Mutational analysis of a minibinder against Mini-ribonuclease 3

The target was Mini-ribonuclease 3, an RNA-processing enzyme, from a Bacillota bacterium. The site comprised helical surfaces and adjoining loops, with a mixture of nonpolar, polar and basic side chains.

Target sequence: MNDLPTLSTQDAQQLPALQLAYIGDAVYELAIREHLLNLGHIRTNQLHQETVHWVQAKAQAMAAHLLLPQLTEEEAAIFYRGRNVKPLRIPKNASVSEYCYSTALEALVGYLYLTGQKDRLQTLLQIILLNKPHEEQTQGG

Starting sequence of the 71-residue binder: MTEDERIDARARRLAQEEIDRMLAERPPEEWTEFETYERVWDAVVDEEPAVLDFGEAYQYAVIDDARRAAQ

Computed backbone of the complex, before any changes:
Amino acid sequence: MNDLPTLSTQDAQQLPALQLAYIGDAVYELAIREHLLNLGHIRTNQLHQETVHWVQAKAQAMAAHLLLPQLTEEEAAIFYRGRNVKPLRIPKNASVSEYCYSTALEALVGYLYLTGQKDRLQTLLQIILLNKPHEEQTQGG
Amino acid sequence: MTEDERIDARARRLAQEEIDRMLAERPPEEWTEFETYERVWDAVVDEEPAVLDFGEAYQYAVIDDARRAAQ
């Protein structure tokens, strides 16, 4: 189950933002996959395609912008540390800023996960999942 | 001109260009500080990502200088 030891906020704040983001990448993708399965309308091959749609840098950047006004000062500090990491490699279909925001989102998710802030993490994830920021233009959604 | 000076000059030009676009769209009275910093930051970082190496205080100073110059 998920009873692994958690880090203090002080220890987690000492981790490089990229290490927080590496954890956050896995946690965020898991949350997306669980959400898609719970909808009950997705075949296995569509599950992979929908997951990519949610976790690609452009979609994560839109989710990051949605969350940003709602962050506490402590959460925003972690978020901005992630955003300020200079990318070493950028997917061809994302801008530099979009990739920076995707790293910020993943660093925040990793931070909340590693410090055991599960209720807060779930709250932020629900905001993303219910608002579907990557589909804002689609009618009939 | 040193590399740092080239990066700074370009970053400041990019910030001014984005502020000019905002002025053409709507008057400054309709801007929030948050929206302005986010939009200009995106525009600068997309074209001159080396500003990330200069740190957040520098980045905000560049944007703030451009915003004030437009007043």

All structures and outcomes here were predicted computationally and, though plausible, have not been verified by experiment. Each candidate was made from, and compared with, the best design at that point, termed the parent.

(1) The first candidate combined D to Y at position 42, D to R at position 46 and Q to L at position 59, and the modelled interface deteriorated. In the parent's second helix, D42 rested against target S97, while D46 hydrogen-bonded to that serine's side chain and backbone. Binder Q59, in the fourth helix, hydrogen-bonded to target N84. Arginine cannot replace aspartate as a hydrogen-bond acceptor, and leucine's side chain forms no such bonds. These were plausible losses, but the candidate could not be placed reliably on the target and was dropped.

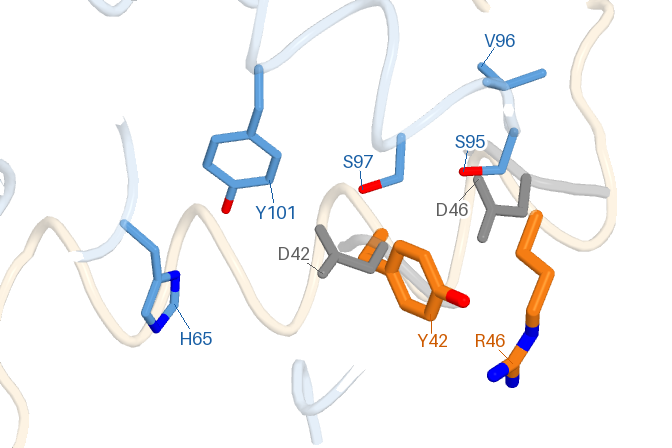
D to Y at position 42 and D to R at position 46, with old side chains in gray, new ones in orange and target residues, including S95, S97 and Y101, in blue. The close-ups each come from a single predicted structure, whose polar contacts are dashed; the discussion ignores those that don't recur across predictions.

(2) Mutating D to E at position 42 and D to G at position 46 was predicted to be damaging. No dependable binding geometry emerged. Glycine removed the carboxylate that had engaged target S97 and may also have loosened the helix, although the longer acid at position 42 could have contributed.

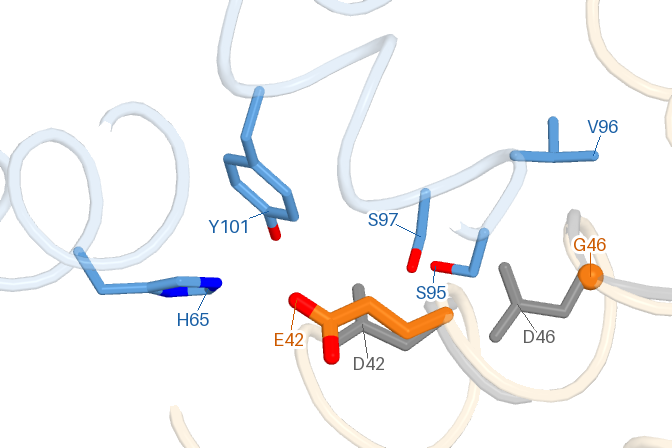
D to G at position 46 and D to E at position 42, overlaid on the parent's pose near target S95, S97 and Y101.

(3) With F to E at position 34, D to L at position 46 and L to I at position 52, the modelled interface deteriorated. Binder F34 had lain against target L68, and binder L52, in the third helix, against target N84 and K86. The new contacts were uncertain. A charge beside nonpolar L68, lost hydrogen bonds to target S97 or altered branching at position 52 could each have been responsible.

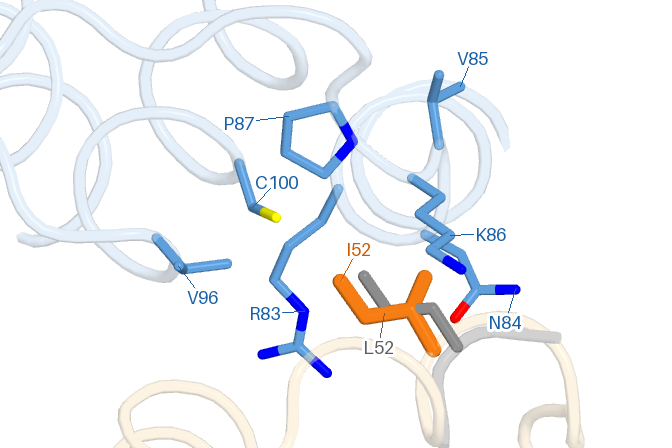
L to I at position 52, overlaid on the parent's pose near target N84, K86 and P87.

(4) The combination of D to A at position 42, D to N at position 46 and Y to F at position 60 was predicted to be damaging. Binder Y60 had only grazed target Y80 and R83, and the candidate's placement was unresolved. Asparagine resembles aspartate but, being neutral, might accept hydrogen bonds from target S97 less well. Every candidate so far had lost binder D46, which implicated that residue without isolating it.

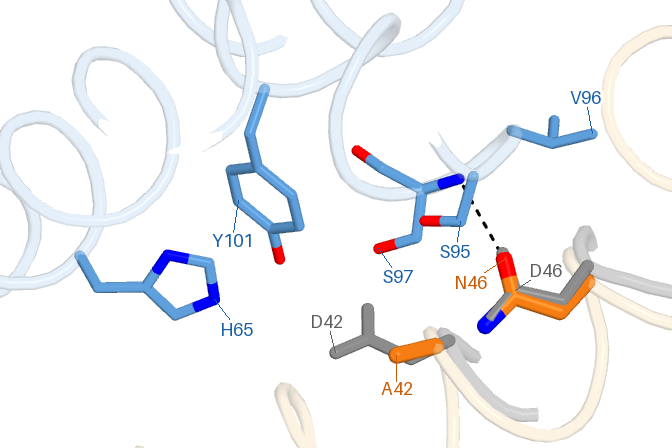
D to N at position 46 and D to A at position 42, with target S95, S97 and Y101.

(5) The single mutation D to S at position 42 improved the modelled interface. Where aspartate had pressed against target S97, serine only brushed S97 and Y101. Binder E38 gained packing and a hydrogen bond with target Y80, and binder D53 gained packing with target K86, while binder L52 lost contact with target N84. A small, neutral side chain may have eased crowding or repulsion among the helix's acids, letting neighbours settle. This candidate became the parent.

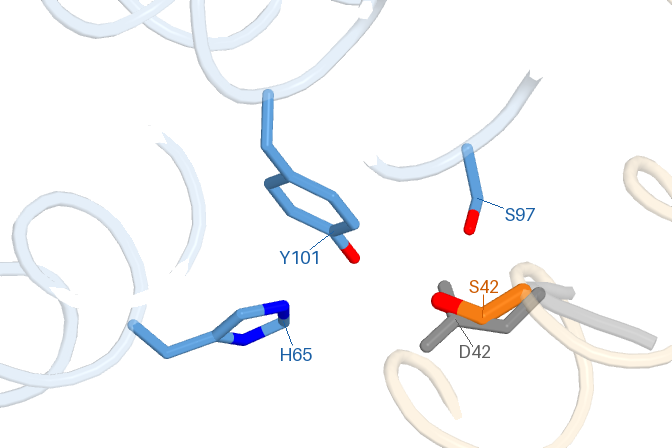
D to S at position 42, with target H65, S97 and Y101.

(6) On mutation of E to R at position 38, the modelled interface deteriorated sharply. The glutamate had formed a salt bridge with target R83, hydrogen-bonded to target Y80 and Y101, and lain against target L68 and Y80. Arginine gave no trustworthy complex, probably because it brought a positive charge toward R83 and could not accept hydrogen bonds from the tyrosines.

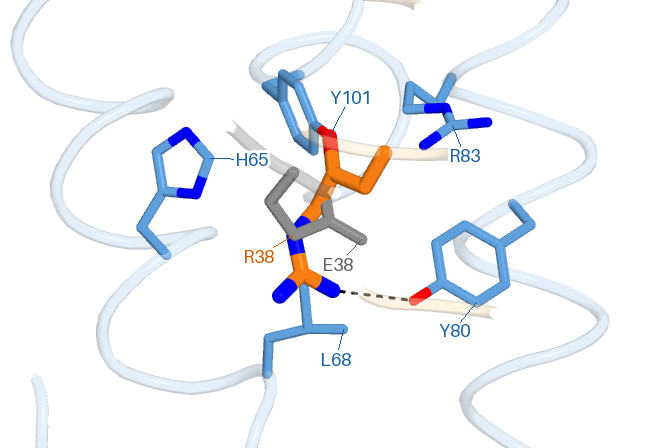
E to R at position 38, with target L68, Y80, R83 and Y101.

(7) F to M at position 34 together with D to M at position 46 was predicted to be severely damaging. In this parent, F34 covered target L68 and P69, and D46 hydrogen-bonded to target S95 and S97, including the S97 backbone. The candidate's orientation was uncertain. Methionine might preserve nonpolar packing but could hardly replace the polar network, making position 46 the likelier cause.

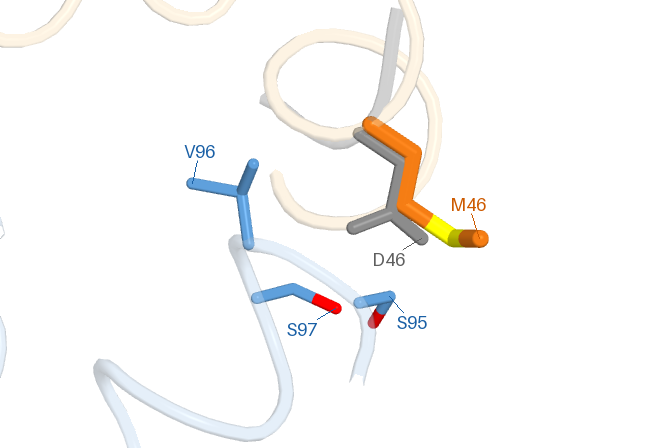
D to M at position 46, overlaid on the parent's pose beside target S95, V96 and S97.

(8) This candidate carried E to D at position 38 and D to T at position 53, and its modelled interface deteriorated greatly. Both original acids had formed salt bridges, E38 with target R83 and D53 with target K86. No reliable arrangement was obtained. Aspartate kept the charge at position 38 but may have been too short to reach its partners, while threonine removed the charge facing K86.

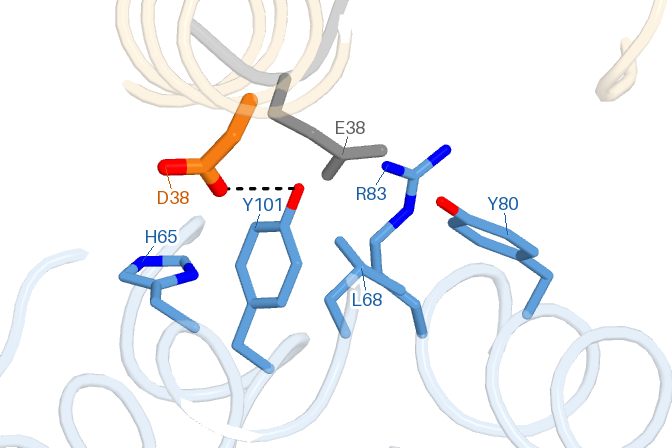
E to D at position 38, with target Y80, R83 and Y101.

(9) Together, F to L at position 34, E to M at position 38 and D to S at position 53 were predicted to be highly damaging. Although the new contacts could not be established, leucine retained the nonpolar character suited to target L68 and P69. Removal of the acids paired with target R83 and K86 seemed the stronger explanation.

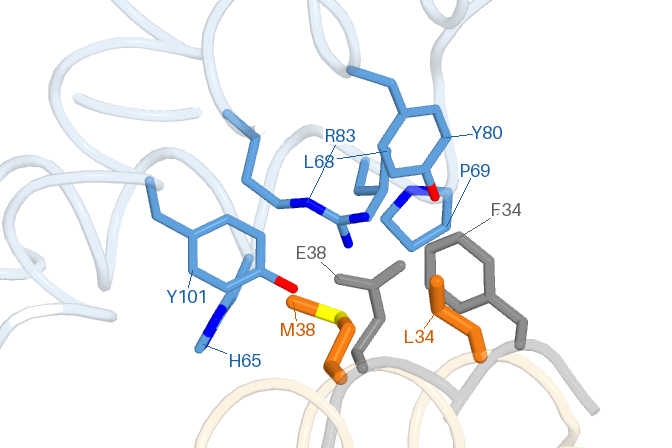
E to M at position 38 and F to L at position 34, with target L68, P69, Y80 and R83.

(10) After mutation of Y to I at position 37 and Q to Y at position 59, the modelled interface deteriorated. Binder Y37 had lain along target R83 and hydrogen-bonded to it, whereas binder Q59 by now scarcely reached target N84. Neither replacement kept a consistent contact with the target. Isoleucine lacks tyrosine's ring and hydroxyl, so the lost interaction with R83 probably mattered more.

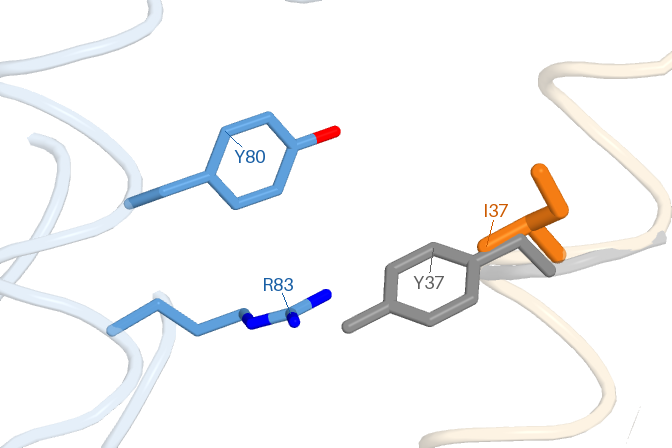
Y to I at position 37, with target Y80 and R83.

(11) W to E at position 41, made alone, was predicted to be severely damaging. The tryptophan had nestled among target R83, S97, C100 and Y101, and without it the binder had no well-defined placement. Glutamate presumably left this central surface unfilled and placed a charge where a broad aromatic ring had fitted.

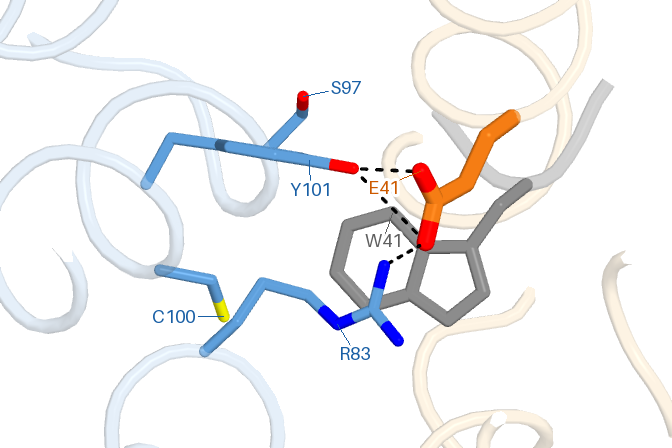
W to E at position 41, with target R83, S97, C100 and Y101.

(12) With V to S at position 45 and P to D at position 49, the modelled interface deteriorated markedly. Both original residues had made nonpolar contact with target V96. The candidate gave no dependable complex, plausibly because polar side chains suited that valine poorly. Losing proline may also have reshaped the third helix.

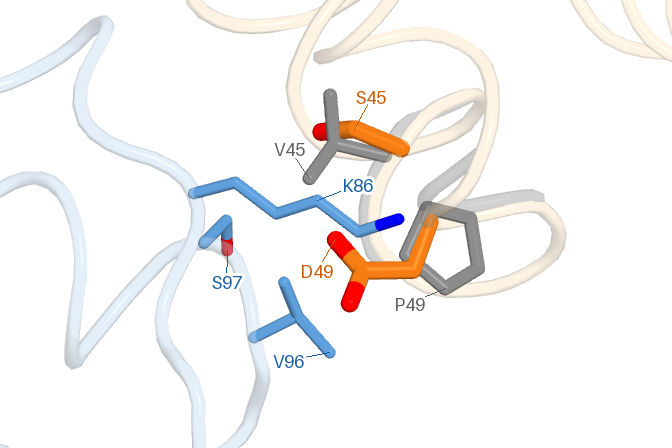
V to S at position 45 and P to D at position 49, overlaid on the parent's pose near target K86, V96 and S97.

(13) Mutating L to A at position 52 and D to G at position 53 was predicted to be very damaging. Both residues had lain against target K86, with D53 also pairing with its charge. The new geometry was unresolved, but these truncations probably deprived the lysine of both packing and an acidic partner, and glycine may have weakened the helix.

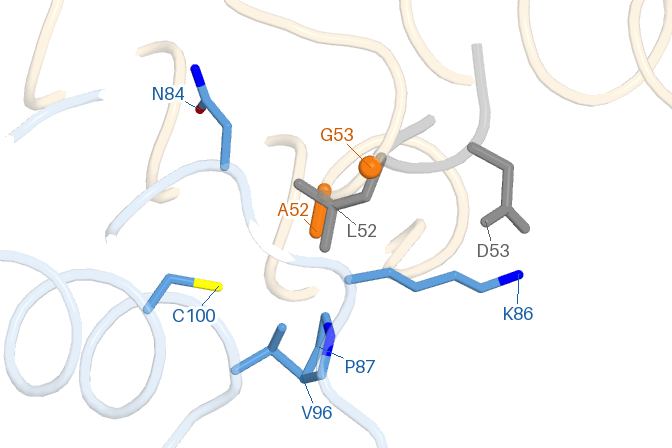
L to A at position 52 and D to G at position 53, with target N84, K86 and P87.

(14) The pairing of L to M at position 52 with E to A at position 56 was predicted to be advantageous. Leucine had packed only against target K86, whereas methionine also reached target N84, P87 and C100. Binder E56 had skimmed target Y80, R83 and N84, and alanine kept just a glancing contact with N84. Elsewhere, binder V45 gained packing with target S97, and binder Y60 a hydrogen bond to target R83. The longer, flexible methionine probably fitted the surface better, though neither mutation was tested alone. Both were carried into the new parent.

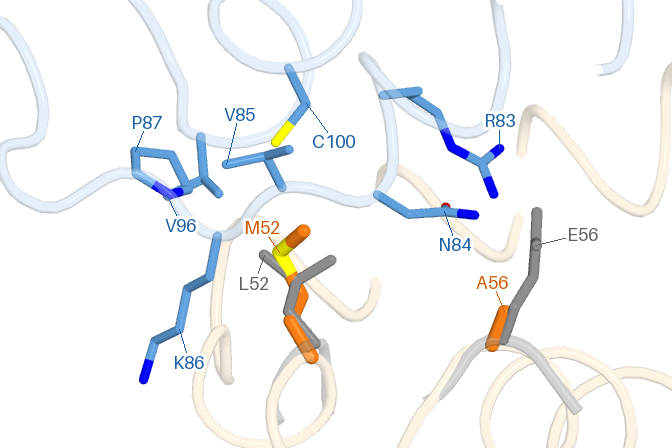
L to M at position 52 and E to A at position 56, with target N84, K86, P87 and C100.

(15) With R to K at position 26, F to L at position 34 and Q to L at position 59, the modelled interface improved. F34 had rested only on target L68 in this parent, while leucine met both L68 and P69, and binder E38 gained packing against target Y101. Binder positions 26, in a loop, and 59 had no persistent target contact before or after. A better fit at position 34 was thus plausible but unproven. Both leucines had appeared in rejected candidates (1 and 9), suggesting that accompanying mutations caused those setbacks. This candidate became the parent.

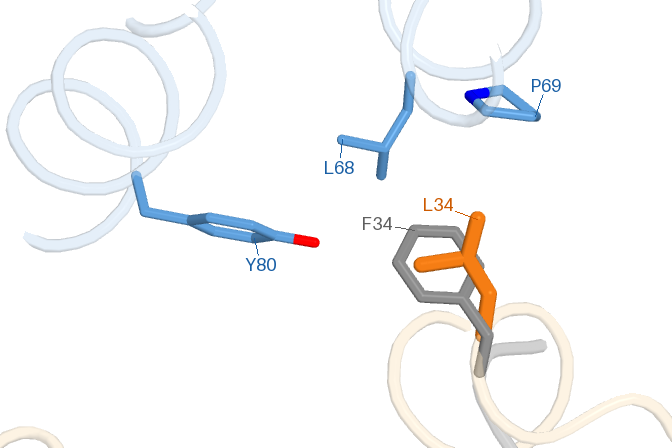
F to L at position 34, with target L68, P69 and Y80.

(16) A to P at position 50 was predicted to be damaging. Both residues made only marginal contact with target K86, so the contacts did not explain the result. Proline directly after binder P49 may have strained the third helix. The parent was retained.

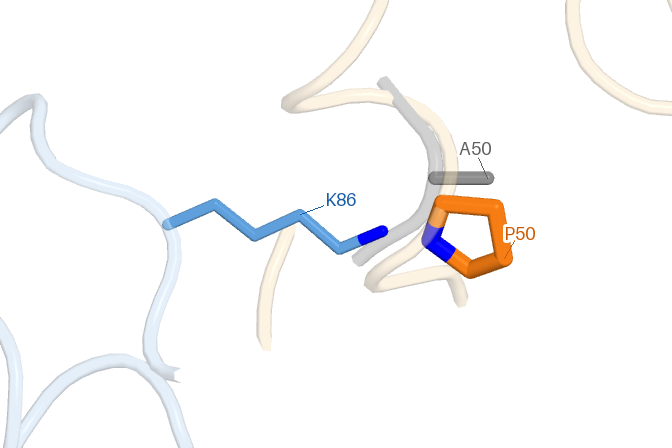
A to P at position 50, with target K86.

Candidate 15 was the best design overall, with a modelled interface greatly improved over the start. It carried R to K at position 26, F to L at position 34, D to S at position 42, L to M at position 52, E to A at position 56 and Q to L at position 59.

Final sequence: MTEDERIDARARRLAQEEIDRMLAEKPPEEWTELETYERVWSAVVDEEPAVMDFGAAYLYAVIDDARRAAQ

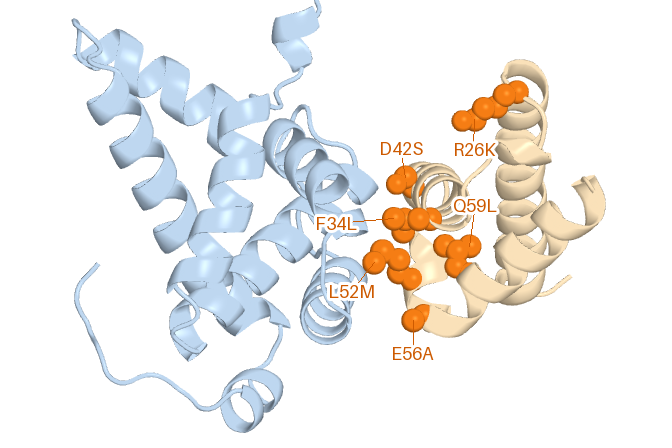
The final complex, with the target in pale blue, the binder in pale orange and side chains that differ from the start as orange spheres.

The predictions favored a binder built around a large aromatic residue, W41, against target R83, S97, C100 and Y101, and a long acid, E38, engaging target R83, Y80 and Y101. Single mutations supported both, as well as serine over aspartate at position 42. Combined mutations pointed to binder D46 as a hydrogen-bond acceptor for target S95 to S97, binder D53 as the partner of target K86, and binder Y37 beside target R83, to which binder Y60 hydrogen-bonded in the final design. Nonpolar side chains were favored at position 34 for target L68 and P69, at positions 45 and 49 for target V96, and at position 52, where methionine reached target P87 and C100. The predictions argued against neutralizing or reversing the acids at positions 38, 46 and 53, shrinking the main packing residues or making them polar, and placing proline at position 50.